The site on the UPF0235 protein A8O14_11255 from Polynucleobacter posed a problem of mixed chemistry. Its strands and loops placed charged and polar side chains, which are costly to strip of water, beside prolines and a tryptophan, which offer nonpolar surface. An antibody Fv had to accommodate both.

The target sequence was: MTPIWLKQTPTGIVLNLHCQPGAKQTKVVGLHDGCLKISLQAPAIENRANEFLLAWLSKQLKIPQKQIQFISGQNSRIKRLEIWSPISPEQIVQQLKP

The starting Fv was: VH: QVQLVQSGAEVRKPGASTKVSCKASGYTLTNDRSHWVRQAPGQGLEWMGIINTNNGQTTYAQKLQGRVTMTRDTSTSTVYMELSSLRSEDTAVYYCARYDLGDYDDDLLRQYWGQGTLVTVSS VL: QSVLTQPSSVSGTPGQRVTISCSGSSSNIADGNVNWYQQLPGTAPKLLIYGNNNRQSGVPDRFSGSKSGTSASLAISGLQSEDEADYYCAAFIENIGDMVFGGGTKLTVL

Predicted starting complex, target first:
């Protein structure tokens, strides 16, 4: 079953995330309002938190960072990202599991 | 109803450039991704690249790297594909295809295709 | 030679089930997502299937996609004369640098 926070597209995957910067460690926390909740060990400063999130996702999913792009939410805790990759929903779930 | 209208057919000489436009009407595109796909006469489809119309980021087919540029004008809901250093093998119909990513709770993926633009490269 | 290999043609009679294959490799199909496009004569392509088996809105249930190993398949059940078209598979190569199309399959309804 495809998770509620994940949607396939013709070019890859859309992730719906709820991000909390300023955390002690970076991890997947759970679900929040249909979003995957991620705490970030990064300053609560928009550009730095966003850069950290993209880098962390790139590392977790083993996908070049340039292939992970914002759809919306650069200035919000609710973020929509697009991944331009052949990665499957199953692989994403396996790689992001706490 | 969204309709994508591309610029008209062109005839170009080898070495020239062409710039094809693709305008969305009846719809404000805020979360769309635009592909360009071409089809030489009697041949199959060839992917040229994609542009994120929100931020202008692009990825181009490796075969066309250095010759293709995609841009957008969000105020007119228009995307552009420019191909330089034209060769006879660039003769093709050029299609734009735009996908609306929708909201996270919307299970509909809406796609739109332009009517195609014939670009003929001949000496 | 296309990276994704499709038969050049397939035929069937109304009401039958036909399949169109798309053969690739571990760097595109096995690991990734396959899209299927329909192109009616003289028209732009349209997306039928994305992400291996997701039907685009408005596409009848008689169109279905599947993937196994390095091969993907488009199945059309209850074949109708309106299904006569060219069909293309597409997939991304290992990096998002390129999407690649198969060579296309002409479906003839007899």

All structures and effects on binding were computed, and none was measured. Numbering is sequential along each chain rather than by an antibody scheme, and residues not marked VH or VL belong to the target.

The first mutant combined VH Asp105 to Pro, in CDR-H3, with VL Gly32 to Asp, in CDR-L1. The aspartate had made no steady contact, and the glycine had grazed Pro86. Tighter binding was computed, and both mutations were kept. VH Pro105 replaced VH Tyr104 against Asn16, while VL Asp32 met Ser88 and formed a backbone hydrogen bond to Gln8, despite the like charge of nearby Glu90. These contacts, or a loop stiffened by proline, may have helped.

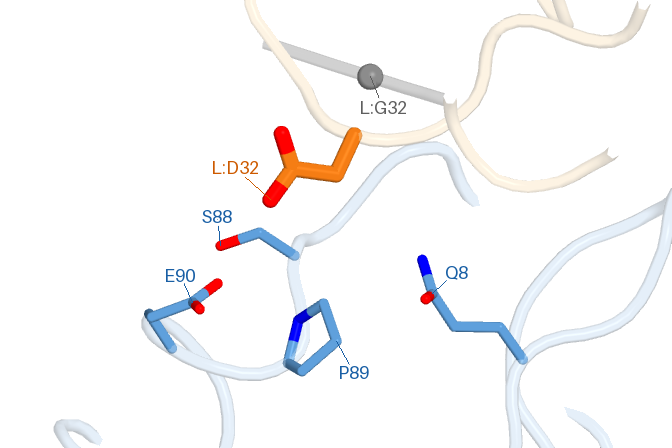
VL Gly32 to Asp near Gln8, Ser88 and Glu90, with the old binder laid onto the new pose (old side chain gray, new orange, target residues blue). In every panel, a dashed line is a polar contact in that particular model; some don't hold up in repeat predictions, and the text doesn't count them.

VH Tyr104 to Ser, at a residue now only brushing Arg80, was paired with VL Gly97 to Arg, at a CDR-L3 position without steady contact. Applied to the best design so far, the pair was predicted to be neutral and was not kept. The serine still brushed Arg80 and the arginine just reached Gln67, both apparently too peripheral to matter.

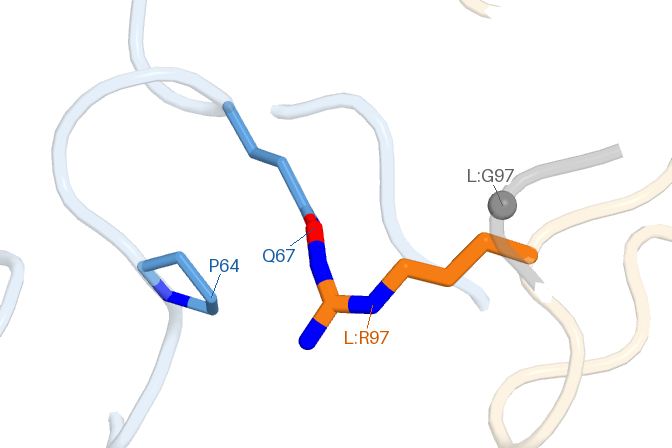
VL Gly97 to Arg, with Pro64 and Gln67.

VH Ile50 to Val shortened a CDR-H2 side chain resting on Thr11 and Trp84, while VH Leu108 to Met altered one that skimmed Lys7. Here predicted binding got worse. The methionine stayed marginal, and the valine kept Trp84 but lost Thr11, perhaps leaving that surface less well filled.

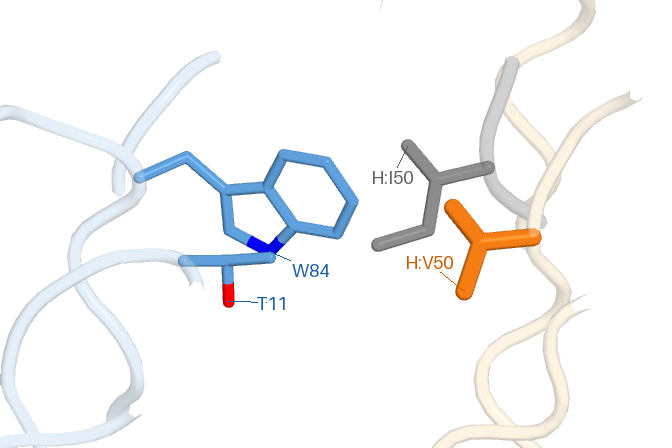
VH Ile50 to Val, with Thr11 and Trp84.

VL Tyr50 to Lys replaced a framework ring lying along Gln8, Thr9 and Pro10, and VL Phe92 to Pro replaced a CDR-L3 ring against Trp84 and Pro86. This mutant was likely a major setback, and no reliable complex was modelled. Aromatic faces stack well on proline, so either loss could have been responsible.

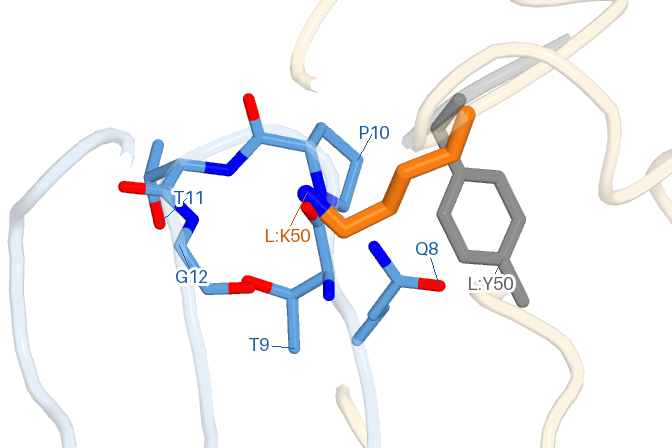
VL Tyr50 to Lys, laid onto the earlier design's pose, with Gln8 through Gly12.

VL Tyr50 to Gln changed the same ring, alongside VH Asp103 to Gly, in CDR-H3 at the fringe of Arg80. Far weaker binding was computed, with the pose again uncertain. Glutamine presumably could not supply tyrosine's broad surface, although the glycine might also have loosened the loop.

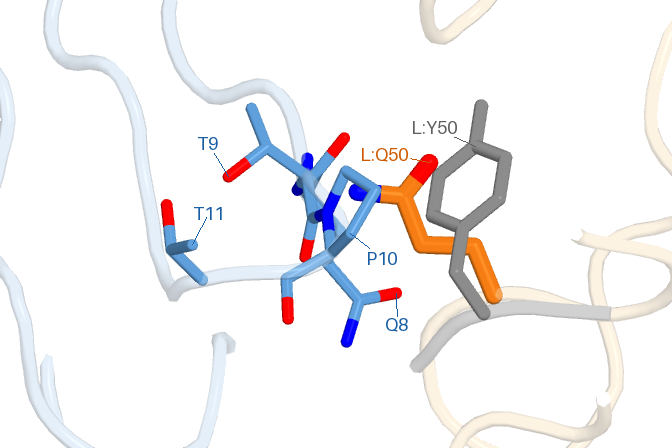
VL Tyr50 to Gln, laid onto the earlier design's pose, with Gln8 through Thr11.

Another mutant carried VH Tyr99 to Phe, VH Leu101 to Val, VL Asp31 to Leu and VL Gly51 to Val. The original residues had, respectively, contacted Pro10, contacted Ile71 while bonding to Arg80 through the backbone, leaned on Pro86, and grazed Gln8. The set was predicted to be highly detrimental and gave no dependable pose. Shortening the leucine was one plausible cause among several.

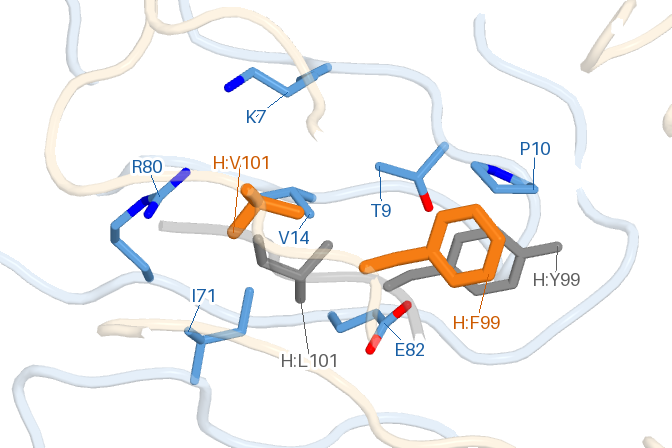
VH Leu101 to Val and VH Tyr99 to Phe, with target residues including Pro10, Ile71 and Arg80.

VH Ile50 to Gly, VH Tyr99 to Gly, VH Pro105 to Ala and VL Tyr50 to Asp together altered residues that covered Trp84, Gln8 through Thr11, and Asn16. Predicted binding got much worse, and the Fv could not be placed with confidence. Too much nonpolar surface had probably been removed at once.

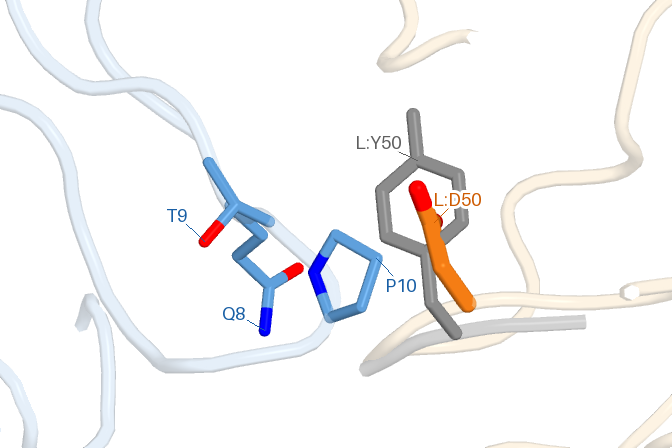
VL Tyr50 to Asp, laid onto the earlier design's pose, with Gln8, Thr9 and Pro10.

VH Leu101 to Thr and VH Gly102 to Arg changed neighbours whose backbones hydrogen-bonded to Arg80, the leucine also touching Ile71. The pair was likely a severe setback, leaving no trustworthy pose. Threonine offers less hydrophobic reach, and an arginine could have crowded or repelled Arg80.

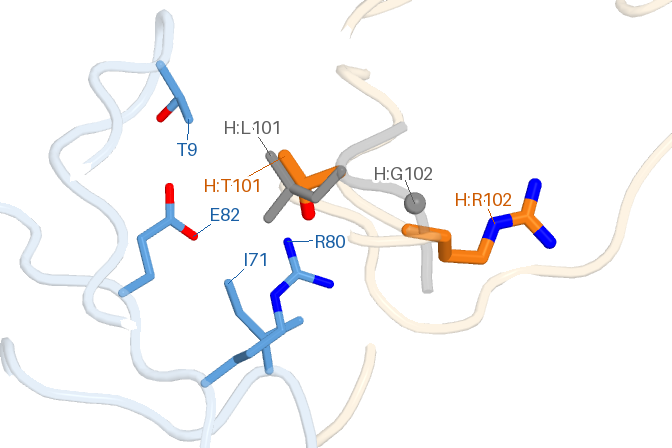
VH Leu101 to Thr and VH Gly102 to Arg, with Thr9, Ile71, Arg80 and Glu82.

VH Asn54 to Gly, VH Tyr99 to His, VH Gly102 to Tyr and VH Pro105 to Tyr affected a faint contact with Ile71 and firmer ones with Pro10, Arg80 and Asn16, respectively. The computation gave much weaker binding and no settled pose. Possibly the glycine's position had no room for a large side chain, though the mutations could not be separated.

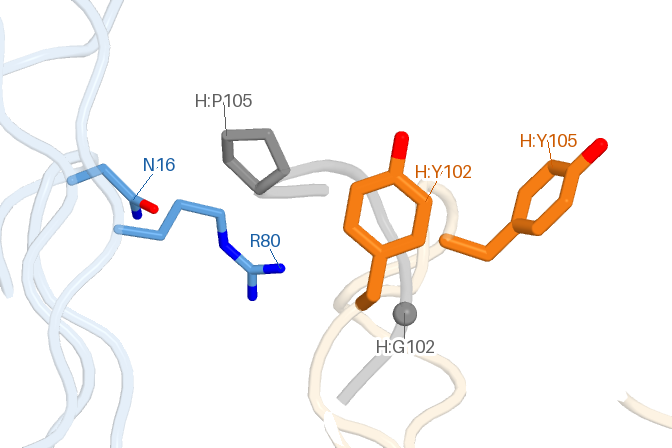
VH Gly102 to Tyr and VH Pro105 to Tyr, laid onto the earlier design's pose, with Asn16 and Arg80.

VH Tyr104 to Ser and VL Gly97 to Arg then returned, joined by VH Gln111 to Glu and VL Glu94 to Pro. The glutamine had lacked steady contact, and the glutamate, in CDR-L3, had lain against Pro86. The combination was predicted to be strongly beneficial and became the best design so far. The pose shifted, bringing VL Pro94 and VL Arg97 onto Trp84, the proline also meeting Gln67. VH Asn52 traded its hydrogen bond to Gln69 for bonds to the backbone of Phe70 and Ile71, while VH Glu111 and VH Ser104 made only faint contacts. Since the returning pair had been neutral alone, the gain probably required a newcomer, perhaps the proline, whose ring suits tryptophan's flat face.

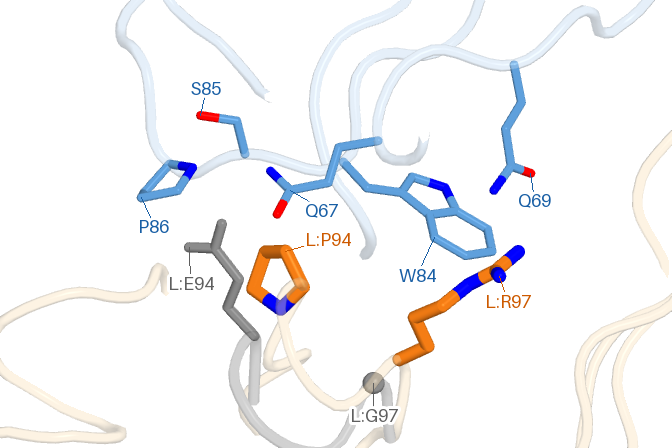
VL Glu94 to Pro and VL Gly97 to Arg near Gln67, Trp84 and Pro86, with the old binder laid onto the new pose.

VH Asn52 to Asp changed the residue making those backbone bonds, and VL Arg97 to Trp the arginine beside Trp84. With these, predicted binding got worse. The new tryptophan spread over Thr11, Trp84 and Ser85, but the aspartate, now against Trp84, lost the bonds. A carboxylate cannot donate hydrogen bonds, and its charge may have been poorly accommodated there.

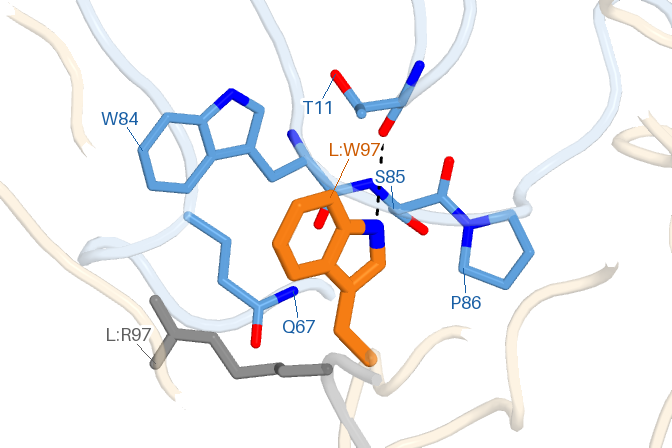
VL Arg97 to Trp near Thr11, Trp84 and Ser85, with the old binder laid onto the new pose.

VL Asp32 to Gly reversed an earlier mutation at a residue by then only grazing Pro86, and VL Asn33 to Ile replaced a neighbour resting on it. This was likely an improvement, and both were carried forward. The isoleucine spanned Thr11 and Pro86, plausibly suiting their methyl and ring carbons better than an amide had. VH Leu101 gained contact with Thr9 and recovered its bond to Arg80, while VH Asn52 lost its backbone bonds, suggesting that these were dispensable.

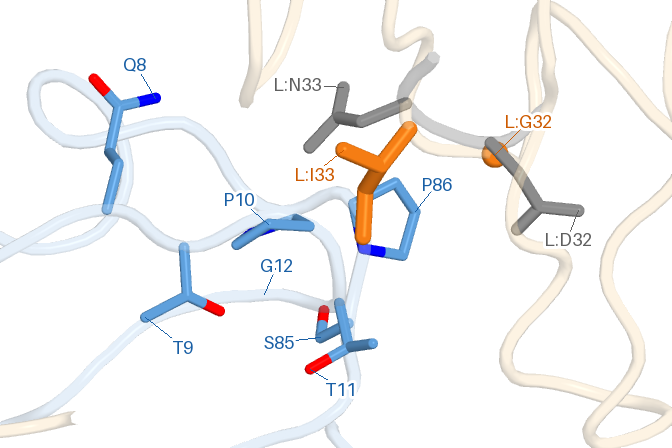
VL Asn33 to Ile and VL Asp32 to Gly, with target residues including Thr11 and Pro86.

VH Tyr99 to Thr, against Pro10, was combined with VH Asp103 to Ser, at the edge of Arg80. Computed binding was essentially unaltered, and neither was kept. Both contacts persisted, so an aromatic ring seemed unnecessary at this approach to Pro10.

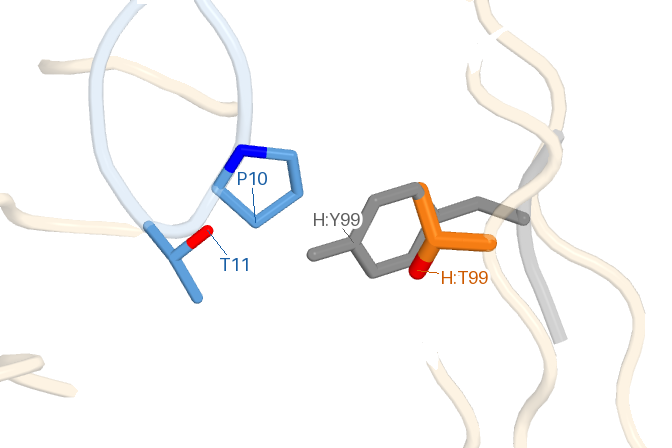
VH Tyr99 to Thr, with Pro10 and Thr11.

VH Asp103 to Phe, VH Ser104 to Tyr and VH Pro105 to Ser came with VL Phe92 to Trp. The first two residues had skimmed Arg80, the proline had covered Ile4 and Asn16, and the phenylalanine Thr11 and Trp84. The set was predicted to be detrimental. VH Phe103 lay broadly across the target around Lys7 and Val14, and VL Trp92 added a hydrogen bond to the Thr11 backbone. However, VH Ser105 lost contact, and the backbone bonds from VH Gly102 to Arg80 and VH Asp107 to Lys7 disappeared. The added surface apparently did not repay a disturbed CDR-H3.

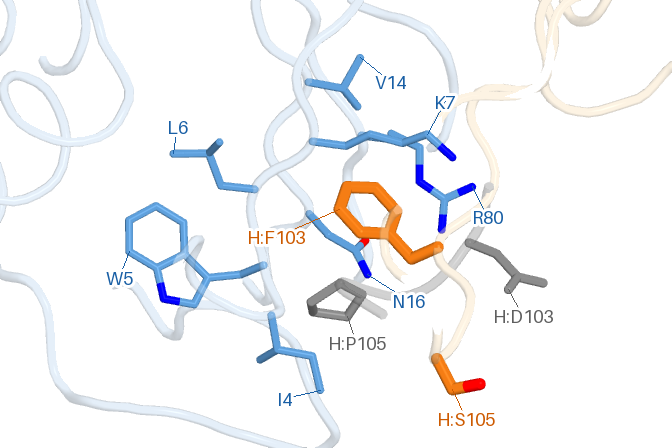
VH Asp103 to Phe and VH Pro105 to Ser near Ile4, Lys7, Asn16 and Arg80, with the old binder laid onto the new pose.

VH Asp103 to Ser, beside Arg80, was also tried with VL Gln56 to Ala, at a CDR-L2 position lacking steady contact. Predicted binding stayed about where it was, and the pair was dropped. Neither contact pattern changed, as expected of peripheral positions.

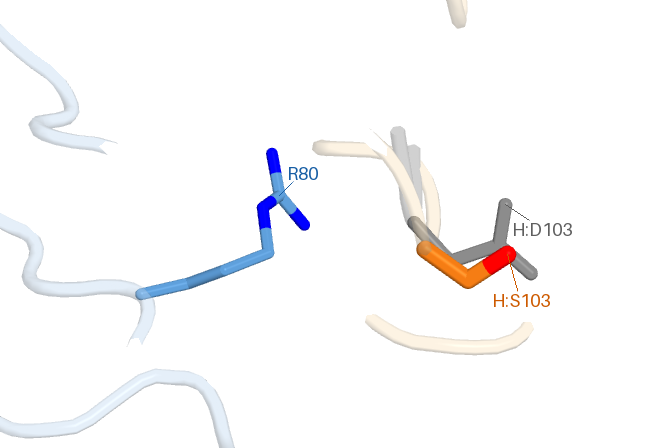
VH Asp103 to Ser, with Arg80.

The same VH Asp103 to Ser accompanied VL Asp31 to Arg, at a residue now just reaching Pro86. This was likely a wash and was not adopted. Both contacts stayed faint, suggesting that charge mattered little at either position.

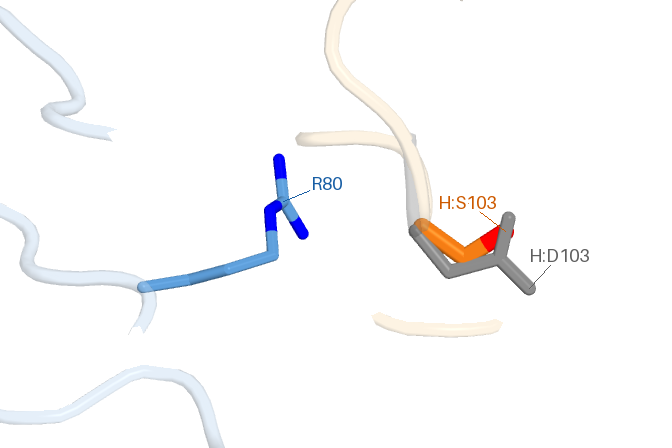
VH Asp103 to Ser beside Arg80.

The best design overall was thus the mutant that introduced VL Ile33. It also carried VH Ser104, VH Pro105, VH Glu111, VL Pro94 and VL Arg97, with VL Gly32 restored, and was predicted to bind far better than the start, through a confidently modelled interface.

Its sequence was: VH: QVQLVQSGAEVRKPGASTKVSCKASGYTLTNDRSHWVRQAPGQGLEWMGIINTNNGQTTYAQKLQGRVTMTRDTSTSTVYMELSSLRSEDTAVYYCARYDLGDSPDDLLREYWGQGTLVTVSS VL: QSVLTQPSSVSGTPGQRVTISCSGSSSNIADGIVNWYQQLPGTAPKLLIYGNNNRQSGVPDRFSGSKSGTSASLAISGLQSEDEADYYCAAFIPNIRDMVFGGGTKLTVL

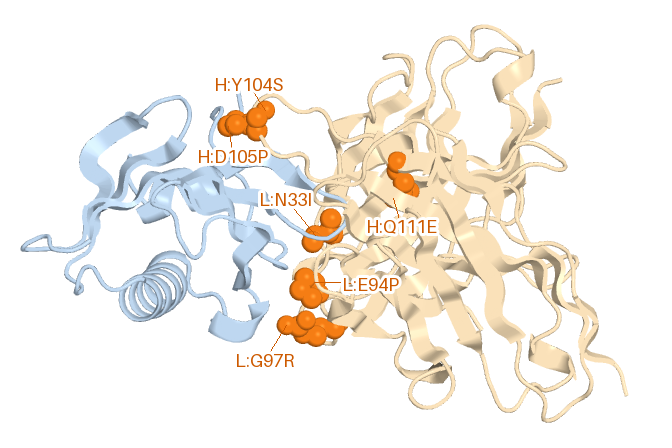
The final complex, with the target pale blue, the binder pale orange and side chains differing from the start as orange spheres.

The predictions favored close, largely nonpolar cover of Pro10, Thr11, Trp84 and Pro86. This came from aromatic rings at VL Tyr50 and VL Phe92, branched hydrocarbons at VH Ile50 and VL Ile33, and the compact ring of VL Pro94 beside the long side chain of VL Arg97. In CDR-H3 they favored hydrophobic VH Leu101 against Thr9, Val14 and Ile71, small VH Gly102, and rigid VH Pro105 against Ile4 and Asn16. Backbone hydrogen bonds to Arg80 and Lys7, and a salt bridge from VH Arg33 to Glu82, met the charged residues. Although no mutation was tested singly, the predictions argued against polar replacements for VL Tyr50, shortening VH Ile50 or VH Leu101, enlarging VH Gly102, and adding bulk at the expense of the CDR-H3 backbone bonds.